# Antibody recognition of a helical face on a DUF1904 protein

The site on the DUF1904 domain-containing protein from Fictibacillus arsenicus posed a problem of mixed chemistry. Its helices placed hydrophobic side chains among lysines and glutamates, with a polar loop alongside. An antibody covering such a surface must bury nonpolar groups while offering partners to the charges that lose their water.

The structures and the effects on binding described here were all assessed by computer modelling, and none was measured.

Target sequence: MPFIRFTGFNRETLEIFAPSLIEKIATIANIQKDTIKLELHKTEPLTQSPPSIEILIFPRDQQTFDSLSSLIYEILSKYGYTNVHIFFQLLSPLLYYKNGVSIDESIYFKKFNS

Starting antibody Fv: VH: QVQLQQSDAELVKPGASVKISCKASGYTFTVFYMHWAKQKPEQGLEWIGYIDPLDGDTKYNEKFKGKATLTADKSSSTAYMQLNSLTSEDSAVYFCKRFVKDHWGQGTTLTVSS VL: DIQMTQSPASLSVSVGETVTITCRASENINEGLAWYQQKQGKSPQLLVYAASNLADGVPSRFSGSGSGTQYSLKINSLQSEDFGSYYCQHNYNGRLTFGGGTRLEIK

Backbone model:
Amino acid sequence: MPFIRFTGFNRETLEIFAPSLIEKIATIANIQKDTIKLELHKTEPLTQSPPSIEILIFPRDQQTFDSLSSLIYEILSKYGYTNVHIFFQLLSPLLYYKNGVSIDESIYFKKFNS
Amino acid sequence: QVQLQQSDAELVKPGASVKISCKASGYTFTVFYMHWAKQKPEQGLEWIGYIDPLDGDTKYNEKFKGKATLTADKSSSTAYMQLNSLTSEDSAVYFCKRFVKDHWGQGTTLTVSS
Amino acid sequence: DIQMTQSPASLSVSVGETVTITCRASENINEGLAWYQQKQGKSPQLLVYAASNLADGVPSRFSGSGSGTQYSLKINSLQSEDFGSYYCQHNYNGRLTFGGGTRLEIK
Repeated sequence: MPFIRFTGFNRETLEIFAPSLIEKIATIANIQKDTIKLELHKTEPLTQSPPSIEILIFPRDQQTFDSLSSLIYEILSKYGYTNVHIFFQLLSPLLYYKNGVSIDESIYFKKFNS
Repeated sequence: QVQLQQSDAELVKPGASVKISCKASGYTFTVFYMHWAKQKPEQGLEWIGYIDPLDGDTKYNEKFKGKATLTADKSSSTAYMQLNSLTSEDSAVYFCKRFVKDHWGQGTTLTVSS
Repeated sequence: DIQMTQSPASLSVSVGETVTITCRASENINEGLAWYQQKQGKSPQLLVYAASNLADGVPSRFSGSGSGTQYSLKINSLQSEDFGSYYCQHNYNGRLTFGGGTRLEIK
């Protein structure tokens, strides 16, 4: 499900590390790679702003978010993005619709309850 | 829990090669880089390089290009550092380290002696 | 590349004193700095990450501060177990850069 929105990034650099990033996110979040949507958002910052990553994702435990943030930072630092702010926006499966039908909450929690 | 277990101390002759191992457990080996560092007795820490276990990509400190070769074996969750053409200047403790978290191996002492 | 200049190189102090160790980066590192303690014969142990955050299990007498190019580690009411070596470290473009270290000895 996750949407991963990059602001303040160079497209060419993002495309280089995207395959590795998708693989590692899928592993940590225990999801299929094809459910991960990477987006480059173009903005005109009005102040000196760090590059940022907004991650829209279903609820996970804190350890998962910590691991996701660490792996993302590690990959990005290789390409000179060391001052990056990462934040999560939690979505409800019941308020997420595909083809007009919401995600079944019992199926979601069964899959991600360890 | 995360653990990095390094191979035992080595005593070798000048001109030889040695391969130091670092076996990872308690996390998914392919997700995080493995860094290596050198420390001579009573001296500071010197970064050698890293490997990304996912795809084998490496980066080296220029001082160690040609001296050190980093590899990783996904099936055994083990990273390796080979040191070539050993001299007494290579006598040191060598550490493997995971990025961000304080996860260092216990160190491997290398003594190069005639 | 970023250079990390750590001072002092050594310091001789008594138990109960307050110690400050400094680390200067050659350019702005945006609080991307860690502090490690290393006792003789052991691997380094994380004290502080992101300039000011104490690692789990680290006593509150340790504190990190700083921004931009100037960073400090402070040890209040020094205890006998605090003697050893201290290193600052920054990650730049995937490279780890260590300060030269500070050797903290009993006076």

Antibody residues are marked HC (heavy chain) or LC (light chain), and numbering is sequential along each chain. Each design was made from the running best and compared with it, beginning with the starting Fv.

## Around the target's lysines

The first design combined HC Asp52Glu in CDR-H2 with LC Asn91Ser in CDR-L3, and predicted affinity fell sharply. HC Asp52 had formed a salt bridge with target Lys24, and LC Asn91 a hydrogen bond to target Ser77. The mutant could not be placed reliably on the target. Glutamate keeps the charge but extends its reach, while serine shortens a polar side chain, so either could have spoiled the bonding geometry.

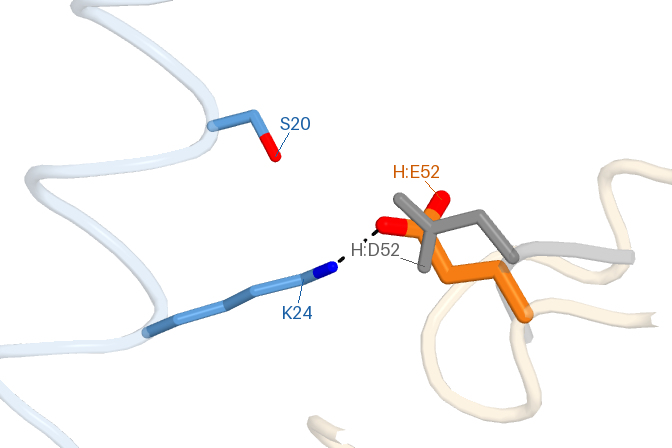
HC Asp52Glu near target Ser20 and Lys24, with the old side chain in gray, the new one in orange and target residues in blue. Throughout, dashed lines are the polar contacts of just the one model drawn; the text counts only contacts that most of the models share.

LC Gly94Gln, in CDR-L3, was predicted to destabilize the complex severely. The glycine had only grazed target Ser77 and Lys78, and with glutamine no dependable binding mode emerged. There may have been too little room for a side chain, or the loop may have needed backbone angles that glycine adopts most easily.

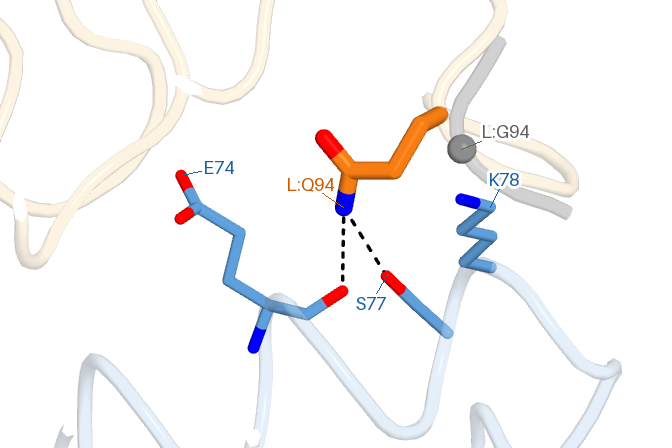
LC Gly94Gln beside target Glu74, Ser77 and Lys78.

With HC Tyr50Lys in CDR-H2, the modelled interface deteriorated greatly. The tyrosine had made marginal contact with target Lys78, whereas the mutant's position on the target was uncertain. Exchanging an aromatic ring for a positive charge near another lysine plausibly introduced repulsion.

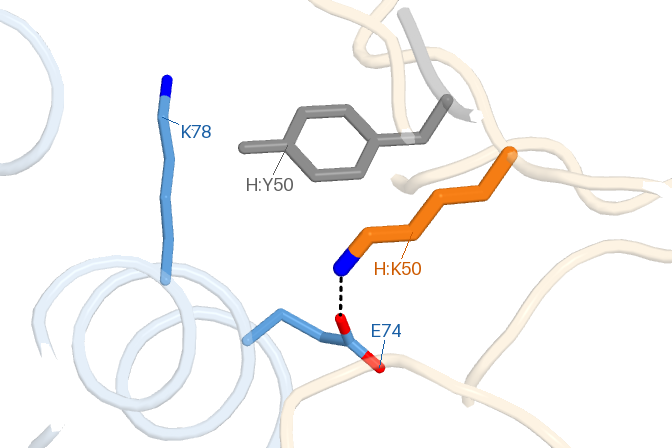
HC Tyr50Lys with target Glu74 and Lys78.

## CDR-H1 and the helical surface

HC Val31Phe underperformed in silico by a wide margin. Valine had rested against target Thr27, Ile28 and Leu71 while its backbone hydrogen-bonded to target Lys24. No trustworthy complex was obtained with phenylalanine, whose ring was probably too bulky for a position held so close to the helices.

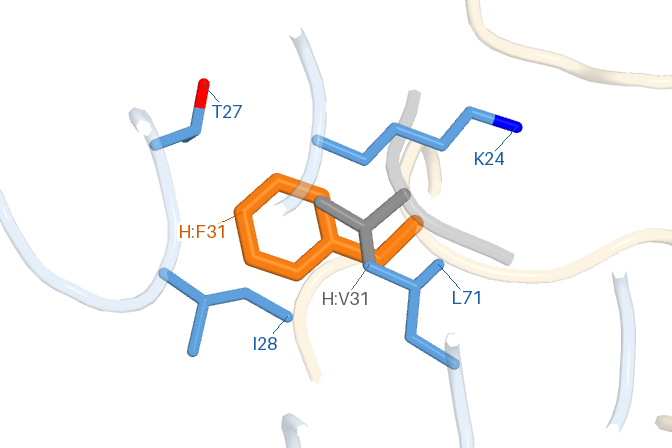
HC Val31Phe among target Lys24, Thr27, Ile28 and Leu71.

At the next position, HC Phe32Met was predicted to diminish binding strongly. The phenylalanine had lain against target Ser70 and Leu71, and its replacement left the docking unresolved. Methionine is also hydrophobic, which suggested that the ring's flat, rigid shape mattered as well as its nonpolar character.

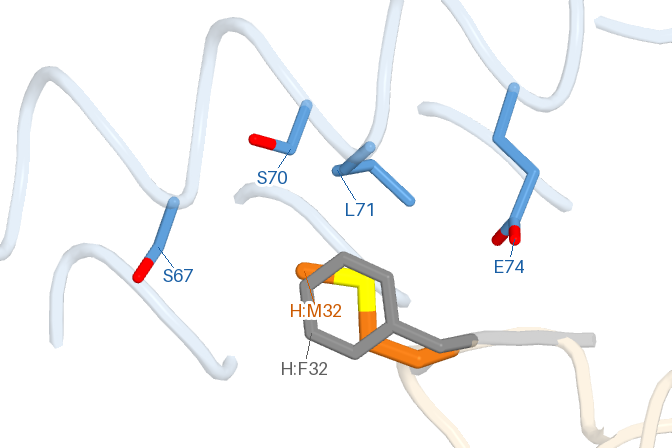
HC Phe32Met facing target Ser67, Ser70, Leu71 and Glu74.

Pairing HC Phe32Leu with HC Leu54Phe in CDR-H2 sent predicted affinity steeply down. One mutation removed the ring beside target Ser70 and Leu71, and the other put a ring where leucine had met target Glu23 and Lys24. The new contacts could not be established, and this design alone could not apportion the loss.

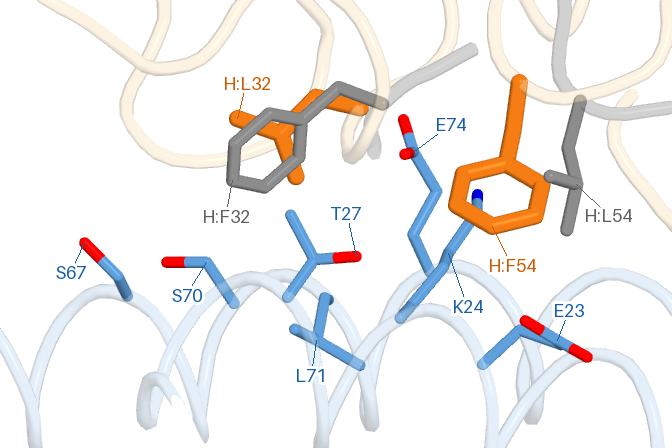
HC Phe32Leu and HC Leu54Phe with target residues including Glu23, Lys24, Ser70 and Leu71.

HC Thr30Gln improved the modelled interface and became the running best. The residue itself stayed peripheral, trading a glancing contact with target Lys24 for one with Thr27. Elsewhere, HC Val31 gained packing against target Lys24, HC Tyr50 a hydrogen bond to target Lys78, and HC Phe99 contact with target Ser77.

In exchange, HC Val31 drew away from target Leu71, HC Asp57 lost its salt bridge to target Lys78, and LC Asn93 lost its hydrogen bond to the backbone of target Gly80. The benefit may have come from a resettling of the whole interface, since glutamine's own contact did not explain it.

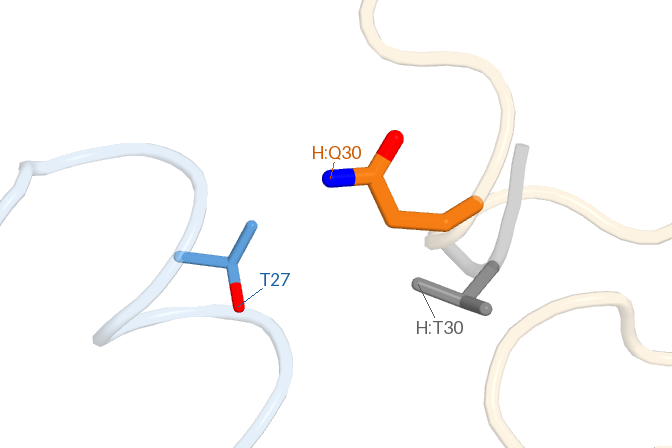
HC Thr30Gln next to target Thr27.

On this new background, HC Phe32Leu alone was predicted to destabilize the complex greatly. The ring's packing against target Ser70 and Leu71 gave way to an ill-defined arrangement. Leucine was therefore damaging even without a mutation at HC position 54, presumably because a smaller, branched side chain could not reproduce the aromatic face.

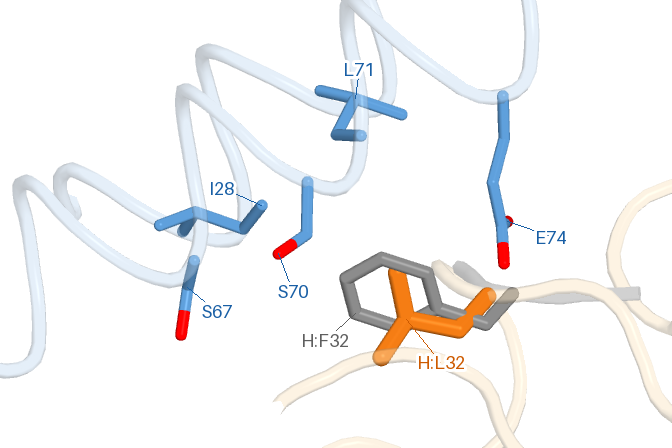
HC Phe32Leu amid target Ile28, Ser67, Ser70, Leu71 and Glu74.

Predicted affinity also fell heavily with HC Val31Ile. Valine had fitted against target Lys24, Thr27 and Ile28 and kept its backbone hydrogen bond to Lys24, but the isoleucine variant found no convincing fit. Isoleucine is only one carbon larger, so this result, together with that for phenylalanine, pointed to a tight size limit.

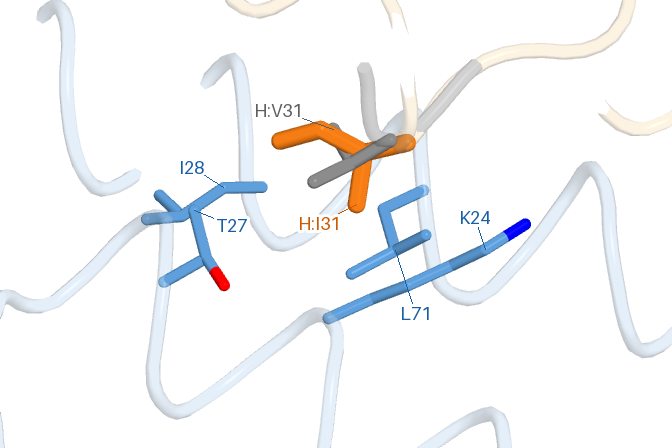
HC Val31Ile among target Lys24, Thr27, Ile28 and Leu71.

HC Phe32Met, now in the presence of HC Gln30, again underperformed badly in silico. Once the ring against target Ser70 and Leu71 was gone, the antibody could not be docked with confidence. The preference for phenylalanine thus held on both backgrounds.

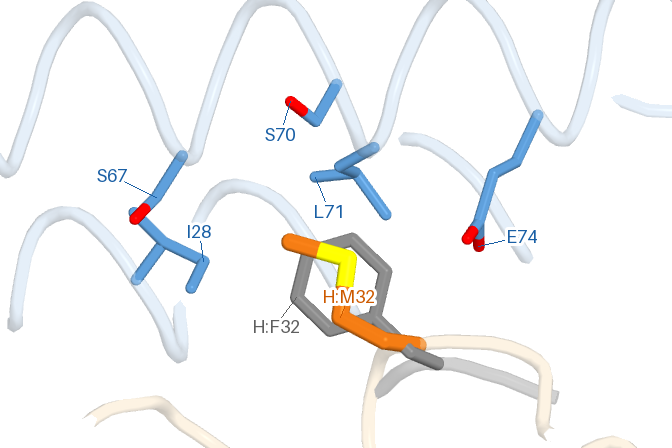
HC Phe32Met with target Ile28, Ser67, Ser70, Leu71 and Glu74.

## CDR-H2 and CDR-L3

HC Leu54Met and LC Asn93Gly together were predicted to boost binding, and both were carried forward. Methionine kept the leucine's contacts with target Glu23 and Lys24. The backbone of LC residue 93, which in the running best had bonded to that of target Lys78, now paired with Ser77. HC Val31 regained target Leu71, HC Phe32 reached target Ser67, and HC Asp57 recovered its salt bridge to target Lys78.

Flexible methionine may have suited the aliphatic stems of the charged residues, or glycine may have let CDR-L3 relax. Neither mutation was tested alone, so the gain belonged to the pair.

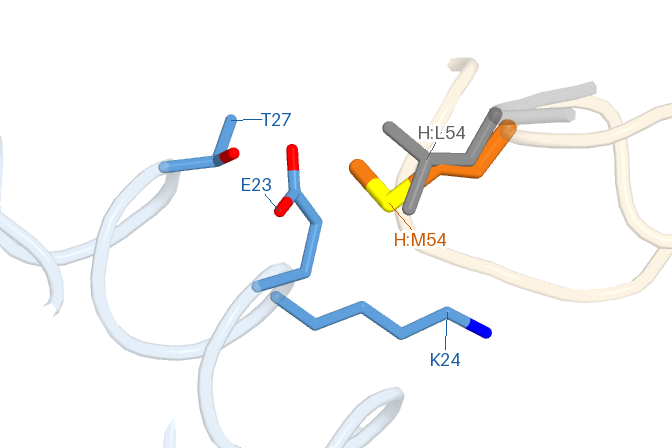
HC Leu54Met beside target Glu23, Lys24 and Thr27.

The design adding LC Leu96His in CDR-L3 outperformed the running best in silico and replaced it. Neither leucine nor histidine made a lasting contact with the target. However, the backbones of LC Ile29 and LC Asn30 gained hydrogen bonds to target Thr82, and LC Tyr92 settled against the same residue, while HC Phe99 lost contact with target Ser77. The effect appeared indirect, perhaps arising from altered packing within the antibody that repositioned its light-chain loops.

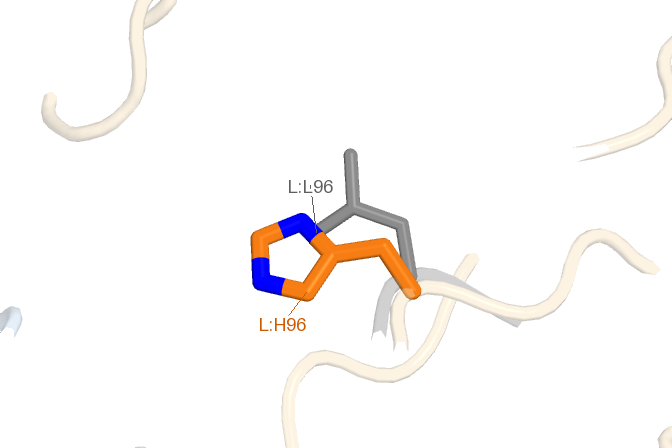
LC Leu96His, with no target residue near enough to be drawn.

## The target's loop and the adjoining helix

LC Asn30Gly, in CDR-L1, left predicted affinity essentially unchanged and was not retained. The backbone hydrogen bond to target Thr82 dwindled to a faint contact. Apparently neither that bond nor the asparagine side chain was essential, as can happen where water competes well for polar groups.

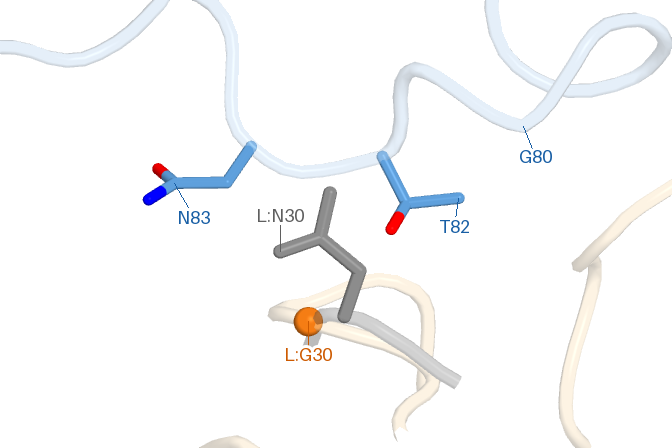
LC Asn30Gly near target Gly80, Thr82 and Asn83.

With LC Tyr92Arg, the modelled interface held steady, and the running best kept its tyrosine. Arginine lay against target Gly80 and Thr82 just as tyrosine had. Both are large side chains with a planar group, so covering this part of the loop seemed to depend little on charge or aromaticity.

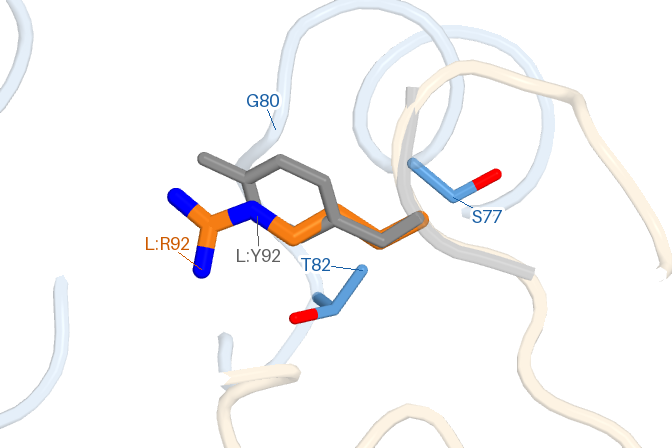
LC Tyr92Arg with target Ser77, Gly80 and Thr82.

LC Asn91Thr performed about as well as the running best in silico and was not adopted. By this stage the asparagine only brushed target Tyr73, Ser77 and Thr82, and threonine brushed the latter two. LC Asn30 gained hydrogen bonds to target Thr82 and the backbone of target Gly80, but these brought no evident advantage, possibly because they merely repaid the cost of shedding water.

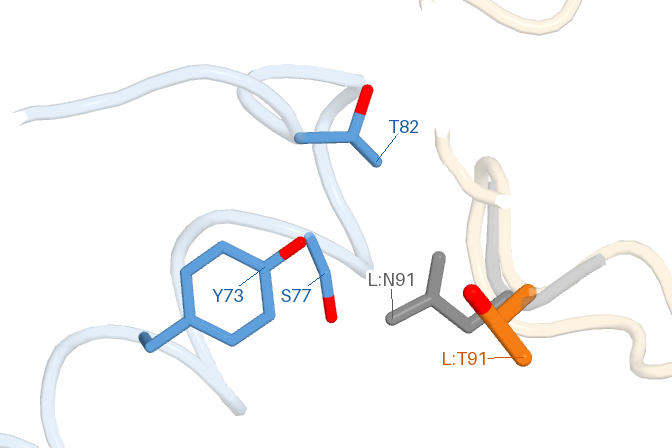
LC Asn91Thr beside target Tyr73, Ser77 and Thr82.

HC Tyr50Lys, repeated on the current background, was predicted to diminish binding, so tyrosine stayed. This time the complex remained interpretable. The tyrosine's hydrogen bond to target Lys78 was replaced by a slight touch from lysine, and HC Val31 lost contact with target Leu71. HC Tyr33 gained a hydrogen bond to target Lys78 without making up the deficit. Both tests were consistent with a penalty for bringing like charges together.

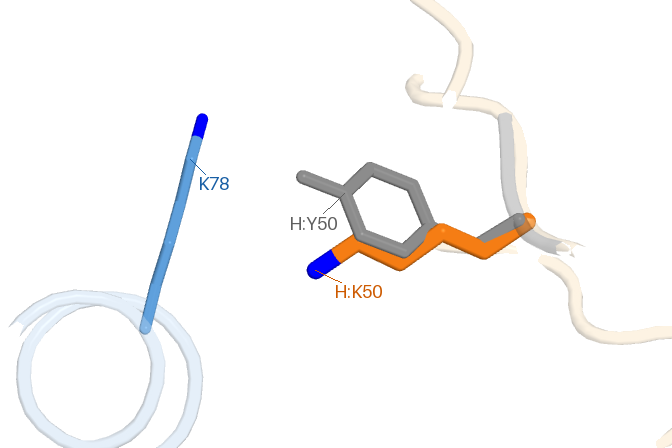
HC Tyr50Lys next to target Lys78.

LC Asn91Ile was predicted neither to stabilize nor to destabilize the complex appreciably, and the running best stood. Isoleucine packed against target Thr82, in place of asparagine's tenuous contacts with target Tyr73, Ser77 and Thr82. Taken with the threonine result, this suggested a position that by now accepted polar and nonpolar side chains alike.

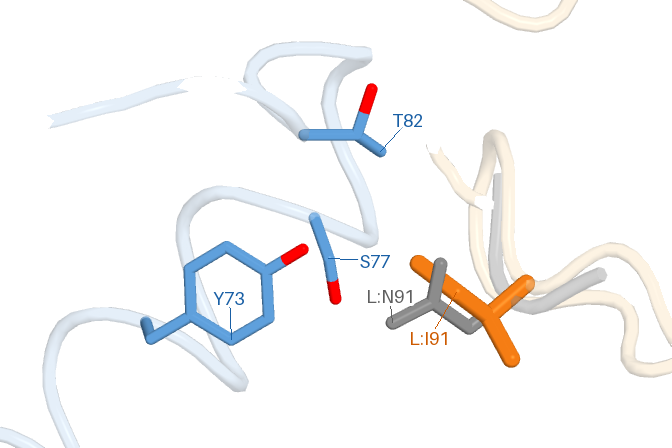
LC Asn91Ile with target Tyr73, Ser77 and Thr82.

Predicted affinity stayed level with LC Asn30Ile, which was also set aside. The hydrogen bond to target Thr82 survived, as was reasonable for a bond made by the antibody's backbone. Since glycine and isoleucine both matched asparagine, the side chain here probably contributed little.

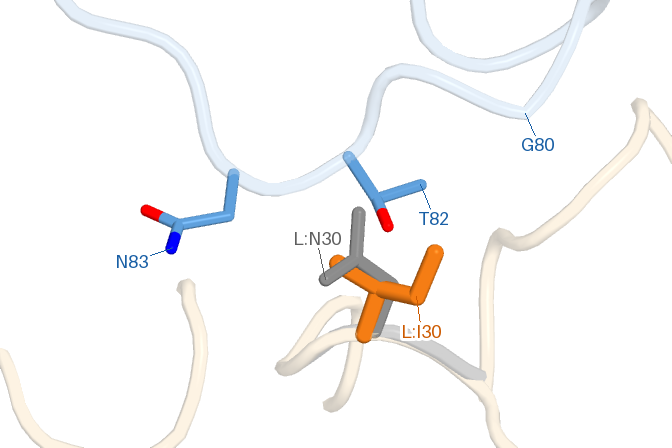
LC Asn30Ile near target Gly80, Thr82 and Asn83.

## The interface as a whole

The best design overall carried HC Thr30Gln, HC Leu54Met, LC Asn93Gly and LC Leu96His. It far outperformed the starting Fv in silico, and its interface was modelled with confidence.

Final antibody Fv: VH: QVQLQQSDAELVKPGASVKISCKASGYTFQVFYMHWAKQKPEQGLEWIGYIDPMDGDTKYNEKFKGKATLTADKSSSTAYMQLNSLTSEDSAVYFCKRFVKDHWGQGTTLTVSS VL: DIQMTQSPASLSVSVGETVTITCRASENINEGLAWYQQKQGKSPQLLVYAASNLADGVPSRFSGSGSGTQYSLKINSLQSEDFGSYYCQHNYGGRHTFGGGTRLEIK

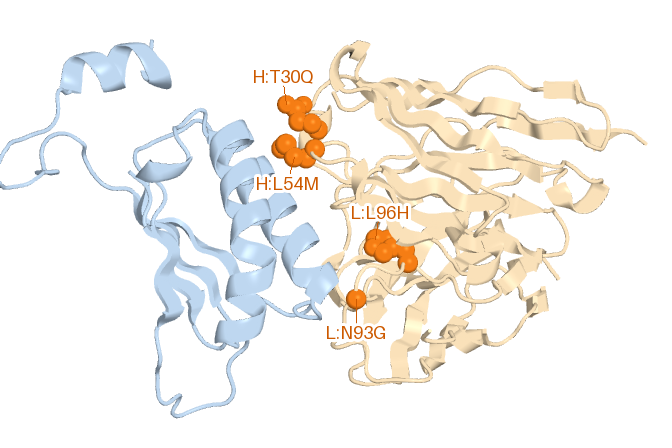
The whole final complex, with the target in pale blue, the antibody in pale orange and side chains that differ from the start as orange spheres.

The predictions favored a close steric fit between the heavy chain and the helices. This meant a compact valine at HC position 31, against target Lys24, Thr27, Ile28 and Leu71, and a phenylalanine ring at HC position 32, over target Ser67, Ser70 and Leu71. HC Tyr33, Phe99 and Val100 extended the packing around target Tyr73 and Glu74, although they were never varied.

The target's lysines were met by acidic or hydrogen-bonding partners: HC Asp52 for Lys24, and HC Asp57 and Tyr50 for Lys78. Around this core, the predictions favored HC Gln30, the pairing of HC Met54 with LC Gly93, and LC His96, the first and last apparently acting indirectly. The light chain met target Ser77 and Thr82 largely through its backbone, and in the final setting LC positions 30, 91 and 92 tolerated each replacement tried without benefit.

The predictions argued against enlarging HC Val31, exchanging HC Phe32 for leucine or methionine, placing lysine at HC position 50, replacing LC Gly94 with glutamine, and combining HC Asp52Glu with LC Asn91Ser. Against these helices, they favored preserving the size and shape of the central CDR-H1 side chains, since hydrophobicity alone was not enough.